Fitting a nanobody to a clostridial DUF2764 protein

A tyrosine on a helix, flanked by valines and acidic side chains, marks this binding site on a DUF2764 domain-containing protein from Clostridia. All structures and binding effects described here were computed, not measured.

Target sequence: MASYYYLISSLPDLRTDGDMPFSYEEFLGMCQSNVSESKYEFLSNLTLSSDEGPLLKDWAAFYNNLMSELNYQRSMNLGRAYLKPYDKDSVLTQVIGTVLAAKNPLEAEKILLDYEFENLDSLVGLHTFDDVYLFGYAVKLKLLERQNCFVQEKGKKEFKRLFDQVQQRVYQL

Starting nanobody: QLQLVESGGGLVQAGGSMRLSCAASRNIIIPYMGWHRQAPGKQRELVAKIFSRNPNYADSVKGRFTISRDNTKNTVYLQMNSLKVEDTAVYYCAARELGDYEDYWGQGTQVTVSS

Co-folded model of the target and the binder:
């Protein structure tokens, strides 16, 4: 099992109410000499939908459930059925309800970000200095990149795009 | 203010089982709930926590304790099997509201494991 003691010890903690300490490209630069070629490739290609690599299968399962709950609640608001099965979770249901009731896209993003960070903390659990911790950190950086898109008018567009994708999936069942 | 009410403690023989429960007083978003314990003369330590449906356990209780929750009631449970004298402690329920950085704590319930 790989250990990244020196790399991870140099990484500052990430907070939902803090700035990104560096860009994702700068993070990749720090990883390049410390991780295997295959893991560097996973990190280089990382998106919020990635399901290959340490931690990412569990993250993708969570993210798909998040999208499914969003699809369901958006469809109900439009008076339409959502028939695709997914894992029900009453906490997620409450979170998405609050997201859809948010007064603006920035508030909605903050609620999602808080929940996503707490989910990542739970998935990482007690891992330290290993692949699971490192990939959890990488996903948090990607979430902070997404948050930066909501600071301006771009944030409104990205939030609407997310919800519009949800509606299209409902009619494909 | 959020209040947490523990129940289920008491005296149990070593090797026995016990179930603790903790209910939150308000129907609010509580992604994290968990159990800590404090033995006499020791610091409070994490026993188990659950985020939504994802549990984590301290090594000392792995395989013996199971945390679960009923989100419709904002209630968390700790099933304790194969109890040891070392498990004797006051058990505290903890929860944290979404977006908060501080935990709310229950009053504690005594668990005593006799040999």
């Amino acid at each position: 099992m790989a250990s990244y003691y020196y790399l991870i010890s140099s990484l500052p903690d990430l907070r939902t109410d803090g700035d990104m300490p560096f860009s994702y490209e700068e993070f990749l630069g720090m990883c390049q000499s410390n991780v295997s070629e295959s893991k560097y490739e996973f990190l280089s290609n990382l998106t919020l939908s990635s399901d290959e690599g340490p931690l990412l299968k569990d993250w993708a399962a969570f993210y798909n459930n998040l999208m499914s709950e969003l699809n369901y609640q958006r469809s109900m608001n439009l008076g339409r059925a959502y028939l695709k099965p997914y894992d029900k979770d009453s906490v997620l249901t409450q979170v998405i309800g609050t997201v859809l009731a948010a007064k603006n896209p920035l508030e909605a993003e903050k609620i999602l970000l808080d929940y996503e960070f707490e989910n990542l903390d739970s998935l990482v659990g007690l891992h330290t200095f290993d692949d699971v911790y490192l990939f959890g950190y990488a996903v948090k950086l990607k979430l902070l990149e997404r948050q930066n898109c909501f600071v301006q008018e771009k944030g409104k567009k990205e939030f609407k795009r997310l919800f519009d994708q949800v509606q299209q999936r409902v009619y494909q069942l | 203010q959020l209040q947490l009410v523990e129940s289920g403690g008491g005296l149990v023989q070593a090797g026995g089982s016990m179930r603790l429960s903790c209910a939150a007083s308000r129907n609010i978003i509580i992604p994290y709930m968990g159990w800590h314990r404090q033995a006499p003369g020791k610091q409070r330590e994490l026993v188990a926590k659950i985020f939504s449906r994802n549990p984590n356990y301290a090594d000392s209780v792995k395989g013996r304790f199971t945390i679960s929750r009923d989100n419709t009631k904002n209630t968390v449970y700790l099933q304790m099997n194969s109890l040891k004298v070392e498990d004797t402690a006051v058990y505290y329920c903890a929860a944290r509201e979404l977006g908060d950085y501080e935990d709310y704590w229950g009053q504690g319930t005594q668990v005593t494991v006799s040999s």

Numbering runs sequentially along each chain, without an antibody scheme. Initially the binder's Pro31, Phe51, Ser52 and Leu98 surrounded that tyrosine, target Tyr115, while binder Ile29 lay against target Gln94 and Val95. Each step altered the best design so far, called the parent.

In the p.Asn54Arg variant, the predicted bond with the target was stronger than in the parent. The asparagine, in CDR2, had only grazed target Asn119 and Ser122. Arginine hydrogen-bonded to both and rested against target Ser122 and Leu123, probably because its longer chain brought hydrogen-bond donors within reach. The change was kept.

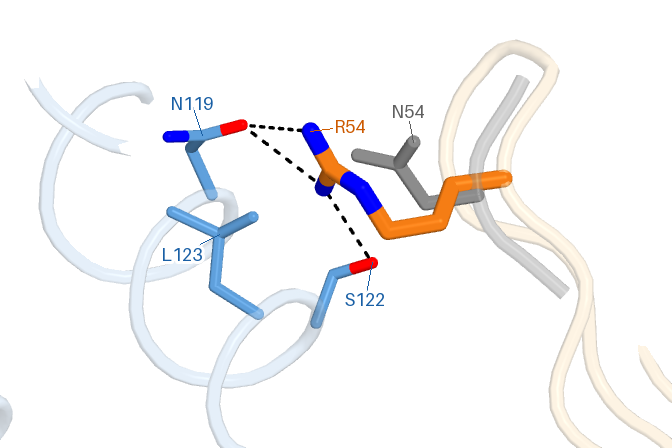
Binder p.Asn54Arg beside target Asn119, Ser122 and Leu123, with the old side chain gray, the new one orange and target residues blue. Only one of the repeated predictions is pictured each time, with dashes for its possible hydrogen bonds; only those that persist from model to model count as bonds in the text.

For p.Arg96Asp + p.Leu98Lys, both in CDR3, the computed verdict was severely detrimental. Binder Arg96 had brushed target Glu118, and Leu98 had leaned on target Asp114 and Tyr115. The variant could not be placed reliably and was discarded. An acid near a glutamate or a charge in a packing position could have been responsible.

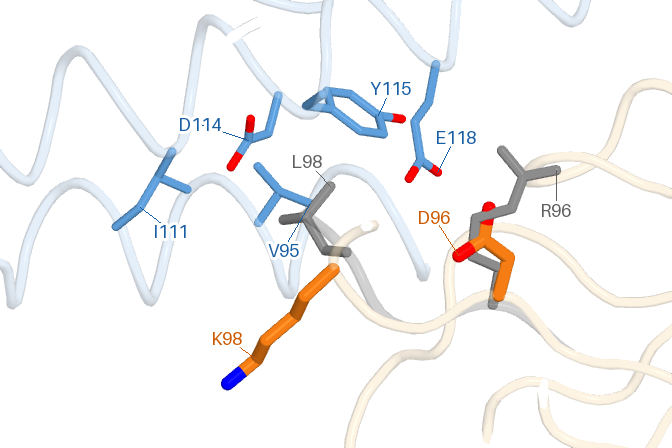
Binder p.Arg96Asp + p.Leu98Lys laid onto the parent's pose, with target Val95, Ile111, Asp114, Tyr115 and Glu118.

Where p.Phe51Leu was made in CDR2, predicted affinity slipped. Leucine still reached target Asn119 and Ser122 but lost the ring's contacts with target Tyr115 and Glu118, and binder Ser52 lost its hydrogen bond to that tyrosine. Polar contacts gained elsewhere did not compensate, suggesting that the broad aromatic face covered this helix better. Phenylalanine stayed.

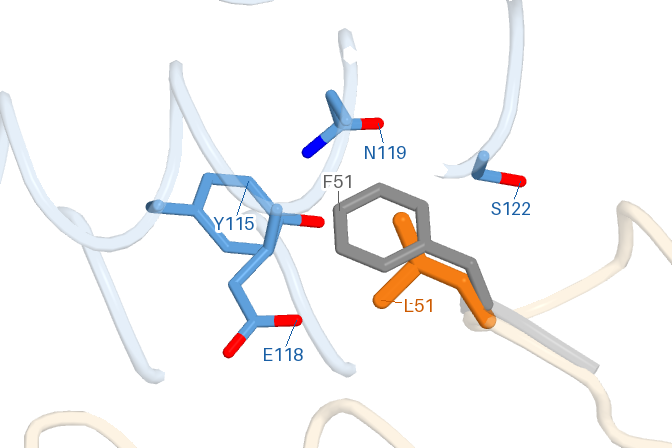
Binder p.Phe51Leu with target Tyr115, Glu118, Asn119 and Ser122.

Weaker binding was computed for p.Arg54Val. Valine, short and unable to donate a side-chain hydrogen bond, made no lasting contact where arginine had engaged target Asn119, Ser122 and Leu123. The neighboring binder Arg53 also lost a salt bridge to target Asp87. The parent was retained.

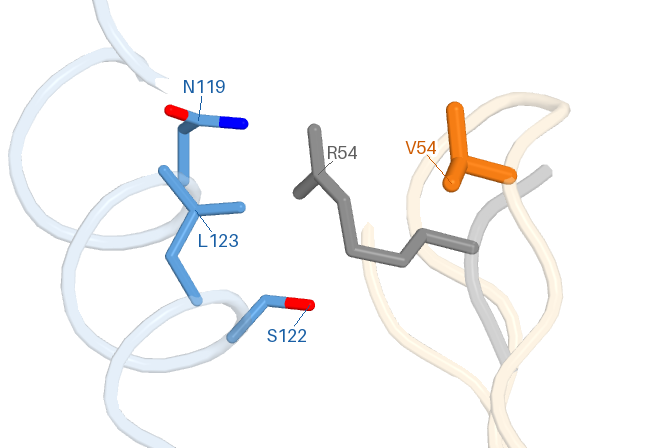
Binder p.Arg54Val with target Asn119, Ser122 and Leu123.

In the p.Asn56Gln + p.Tyr101Arg variant, the modelled bond was stronger, and both changes were carried forward. Binder position 56 in CDR2 still only skimmed the surface. In CDR3, Arg101 gave up tyrosine's hydrogen bonds to target Thr16 and lay against the like-charged target Arg15, which hardly explained a gain. A new salt bridge from binder Arg96 to target Glu118 may have helped, but neither change could be credited alone.

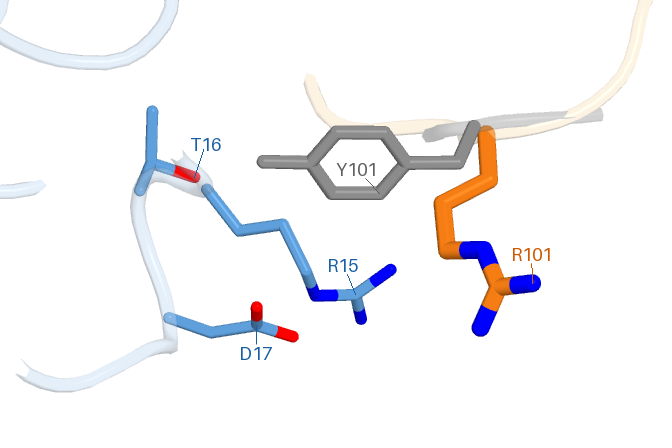
Binder p.Tyr101Arg with target Arg15, Thr16 and Asp17.

The prediction for p.Ser52Glu + p.Gly99Ile was strongly detrimental. In CDR2, Glu52 kept a hydrogen bond to target Tyr115 but left target Val91 and brought its negative charge close to target Asp89. In CDR3, Ile99 pressed on target Ile111, whereas glycine had merely grazed target Asp114. Repulsion, added bulk or both may have been at fault, and the pair was dropped.

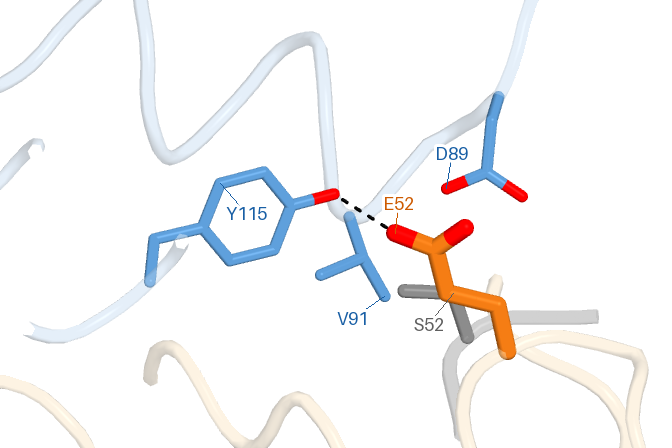
Binder p.Ser52Glu with target Asp89, Val91 and Tyr115.

Where p.Ser52Thr + p.Arg96Gly was made, predicted affinity fell steeply, and no dependable complex emerged. Binder Ser52 had fitted against target Val91 and Tyr115, where threonine's extra methyl might have been crowded. Glycine, in turn, could not supply the salt bridge to target Glu118. The effects were inseparable, and neither change was kept.

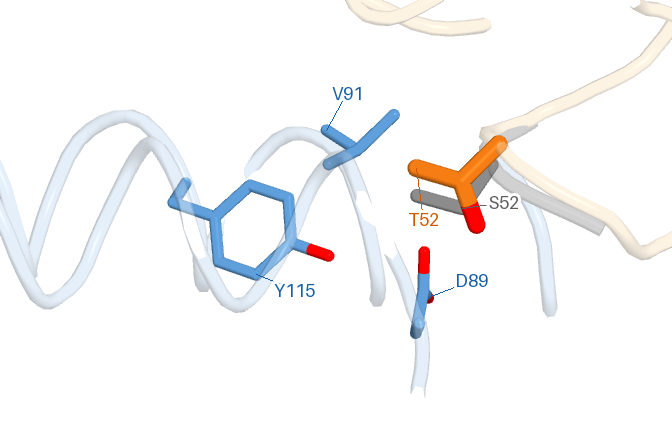
Binder p.Ser52Thr laid onto the parent's pose, with target Asp89, Val91 and Tyr115.

Much weaker binding was computed for p.Gly99Phe, which had no convincing placement on the target. Glycine had scarcely met target Asp114, so its value probably lay in its smallness or the backbone shapes it allowed CDR3. That reading also fitted the earlier variant containing isoleucine here. Glycine remained.

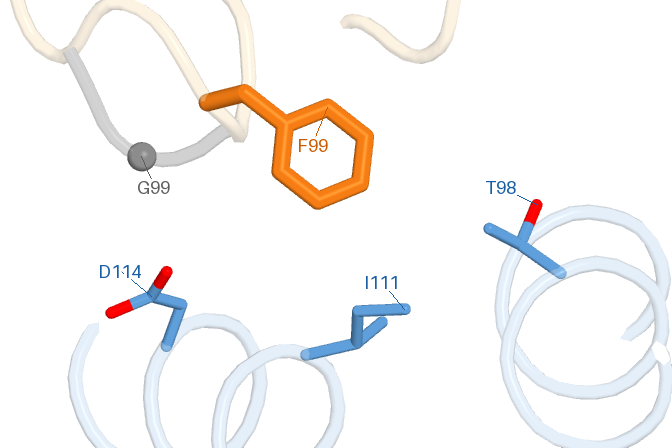
Binder p.Gly99Phe with target Thr98, Ile111 and Asp114.

In the p.Arg54Asn variant, the predicted bond was weaker than in the parent. Restoring the original residue removed the hydrogen bonds to target Asn119 and Ser122 and the contact with target Leu123. Polarity without reach was apparently insufficient, and arginine stayed.

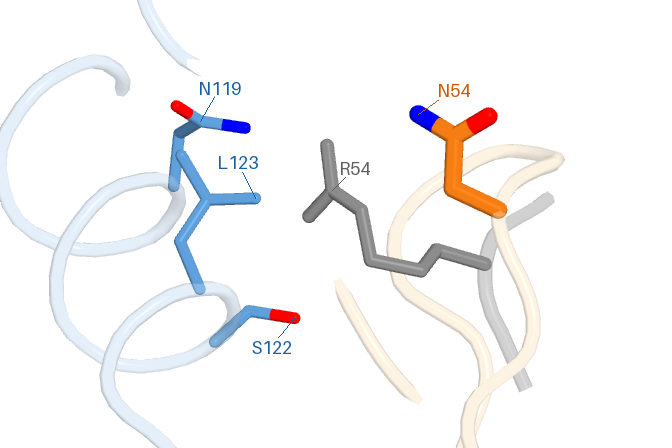
Binder p.Arg54Asn with target Asn119, Ser122 and Leu123.

The computed verdict on p.Arg96Tyr was detrimental. Tyrosine lay against target Glu118 but, being neutral, could not replace the salt bridge. Binder Arg101 also left target Arg15, and new hydrogen bonds from binder Gln56 and Gly99 did not make up the difference. Charge pairing seemed to matter here, and the parent stood.

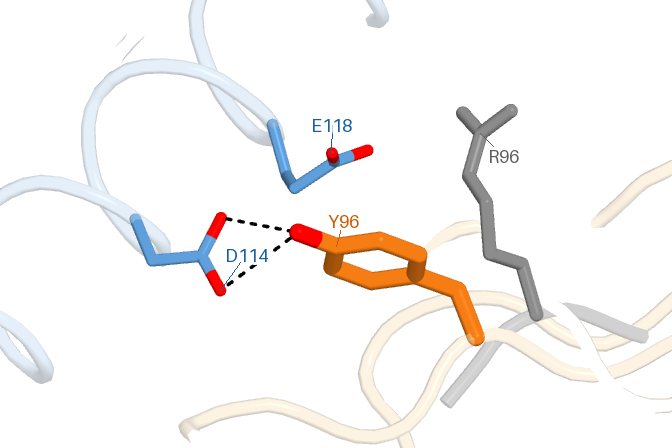
Binder p.Arg96Tyr with target Asp114 and Glu118.

Where p.Ile28His was made in CDR1, predicted affinity climbed. Both residues only brushed target Gln94, so the effect was probably indirect. Binder Ile29 traded target Val95 for Ser90 and gained a backbone hydrogen bond to target Gln94. Binder Pro31 shifted from target Tyr115 to Val91, while binder Ser52 lost its hydrogen bond to the tyrosine. This variant became the parent.

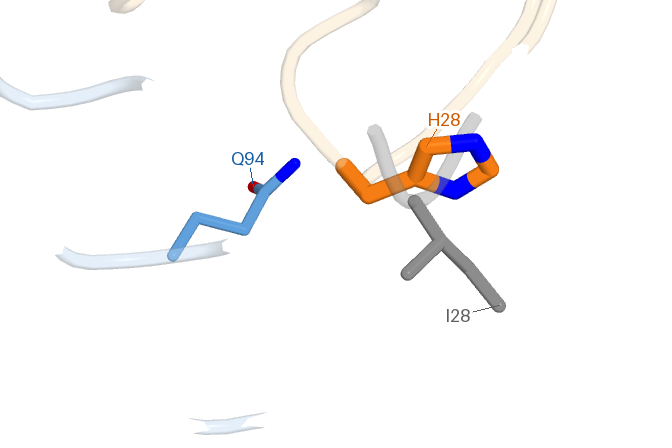
Binder p.Ile28His with target Gln94.

Far weaker binding was computed for p.Leu98Asp, and the model settled on no reliable arrangement. Leucine had nestled among target Val95, Asp114, Tyr115 and Glu118. Aspartate presumably removed nonpolar packing while setting a negative charge among acids. The change was rejected.

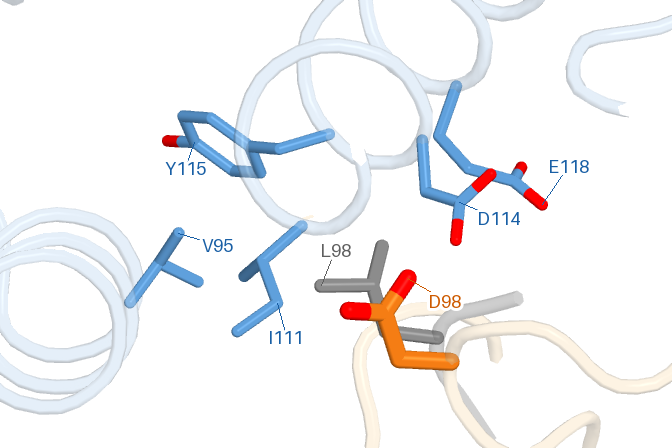
Binder p.Leu98Asp laid onto the parent's pose, with target Val95, Ile111, Asp114, Tyr115 and Glu118.

In the p.Ala58Gln variant, the modelled bond was about as strong as in the parent. Neither side chain at this CDR2 position engaged the target consistently, so the added amide seemingly had nothing to act on. Alanine was retained.

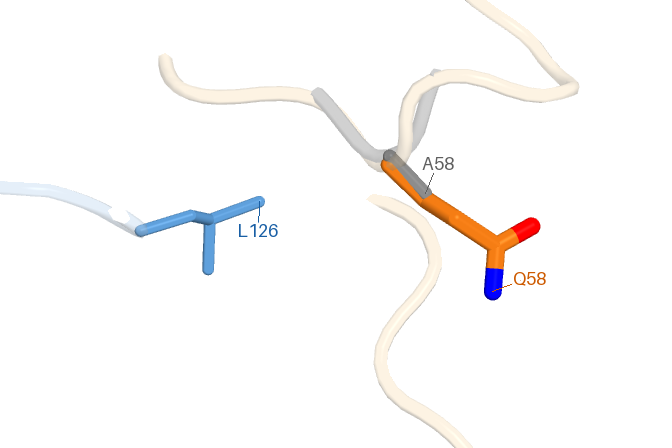
Binder p.Ala58Gln with target Leu126.

The next step, p.Pro31Ala in CDR1, was predicted to be detrimental. Alanine touched target Glu118 instead of Val91. Binder Ile29 lost its backbone hydrogen bond to target Gln94, and binder Arg54 its bond to target Asn119. Proline's rigid ring may have held the loop in a useful shape, and it stayed.

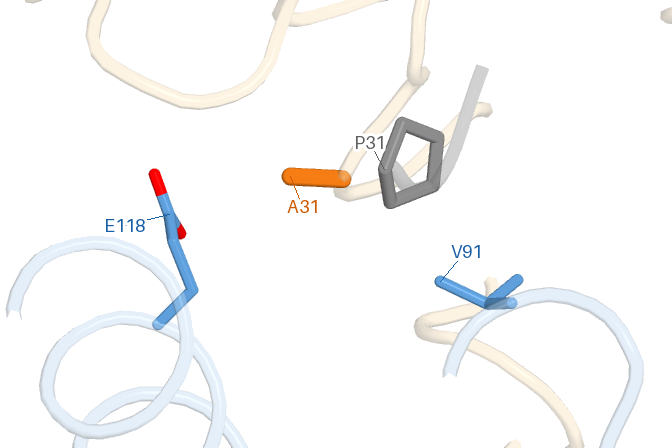
Binder p.Pro31Ala with target Val91 and Glu118.

Where p.Arg53Lys was made in CDR2, predicted affinity was roughly preserved. Lysine kept the salt bridge to target Asp87, the hydrogen bond to the backbone of target Lys88 and the packing against target Asp89, though not the salt bridge to Asp89. Either positive residue seemed to suit this acidic loop, and the parent was unchanged.

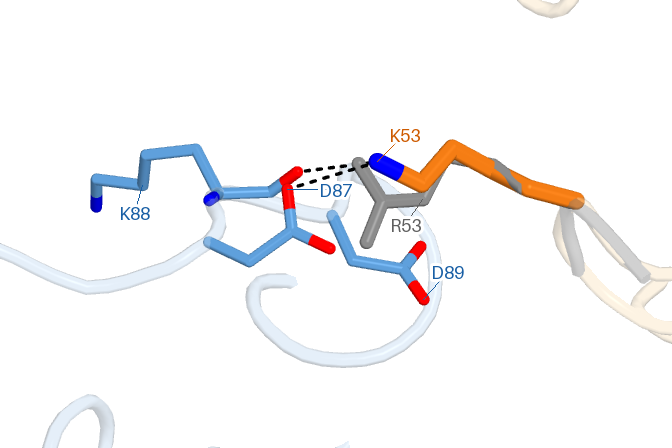
Binder p.Arg53Lys with target Asp87, Lys88 and Asp89.

Tighter binding was computed for p.Arg53Lys + p.Gln56Asn, and both changes were kept. Binder Lys53 still engaged target Lys88 and Asp89, but without arginine's salt bridges. Binder Gln56 had rested on target Leu126; the shorter asparagine instead hydrogen-bonded to the backbone of target Ser122, while the binder's framework Leu46 took up the leucine contact. Since lysine alone had been neutral, the gain pointed to Asn56, at least in combination with Lys53.

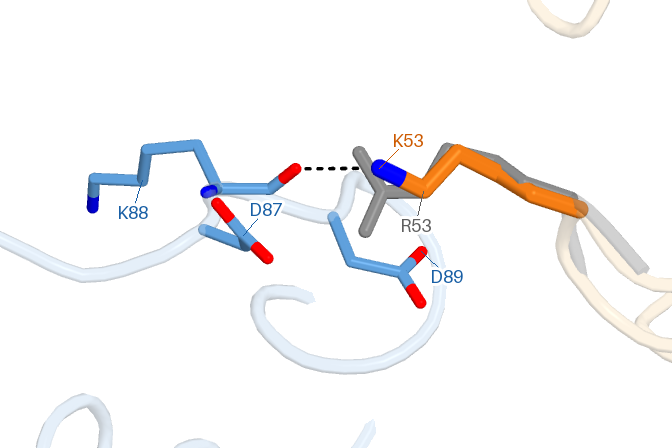
Binder p.Arg53Lys beside target Asp87, Lys88 and Asp89.

This design was the best overall and was predicted to bind far better than the start. It carried p.Ile28His + p.Arg53Lys + p.Asn54Arg + p.Tyr101Arg, position 56 having returned to asparagine.

Final nanobody: QLQLVESGGGLVQAGGSMRLSCAASRNHIIPYMGWHRQAPGKQRELVAKIFSKRPNYADSVKGRFTISRDNTKNTVYLQMNSLKVEDTAVYYCAARELGDREDYWGQGTQVTVSS

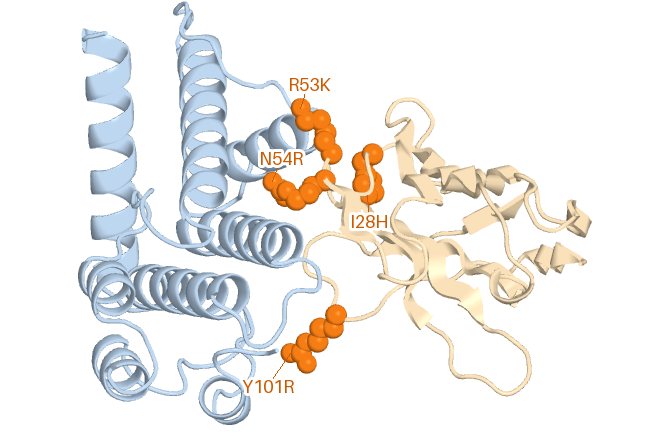
The final complex, with the target pale blue, the binder pale orange and side chains that differ from the start as orange spheres.

The predictions favored a binder that covered the helix around target Tyr115 with an aromatic ring at position 51 and a nonpolar leucine at 98. Around that core they favored polar side chains of suitable reach: arginine at 54 for target Ser122 and Leu123, asparagine at 56 for the target's backbone, arginine at 96 for target Glu118, and a positive residue at 53 for the acidic loop. In CDR1, His28 and Pro31 appeared to help seat Ile29 against target Ser90 and Gln94. Binder Arg101 was accepted but never tested alone.

The changes to avoid were short side chains at binder position 54, an acid at 98, bulk at 99, and loss of the ring at 51, the proline at 31 or the positive charge at 96. Serine remained the safer choice at 52, although its replacements were tried only alongside other changes.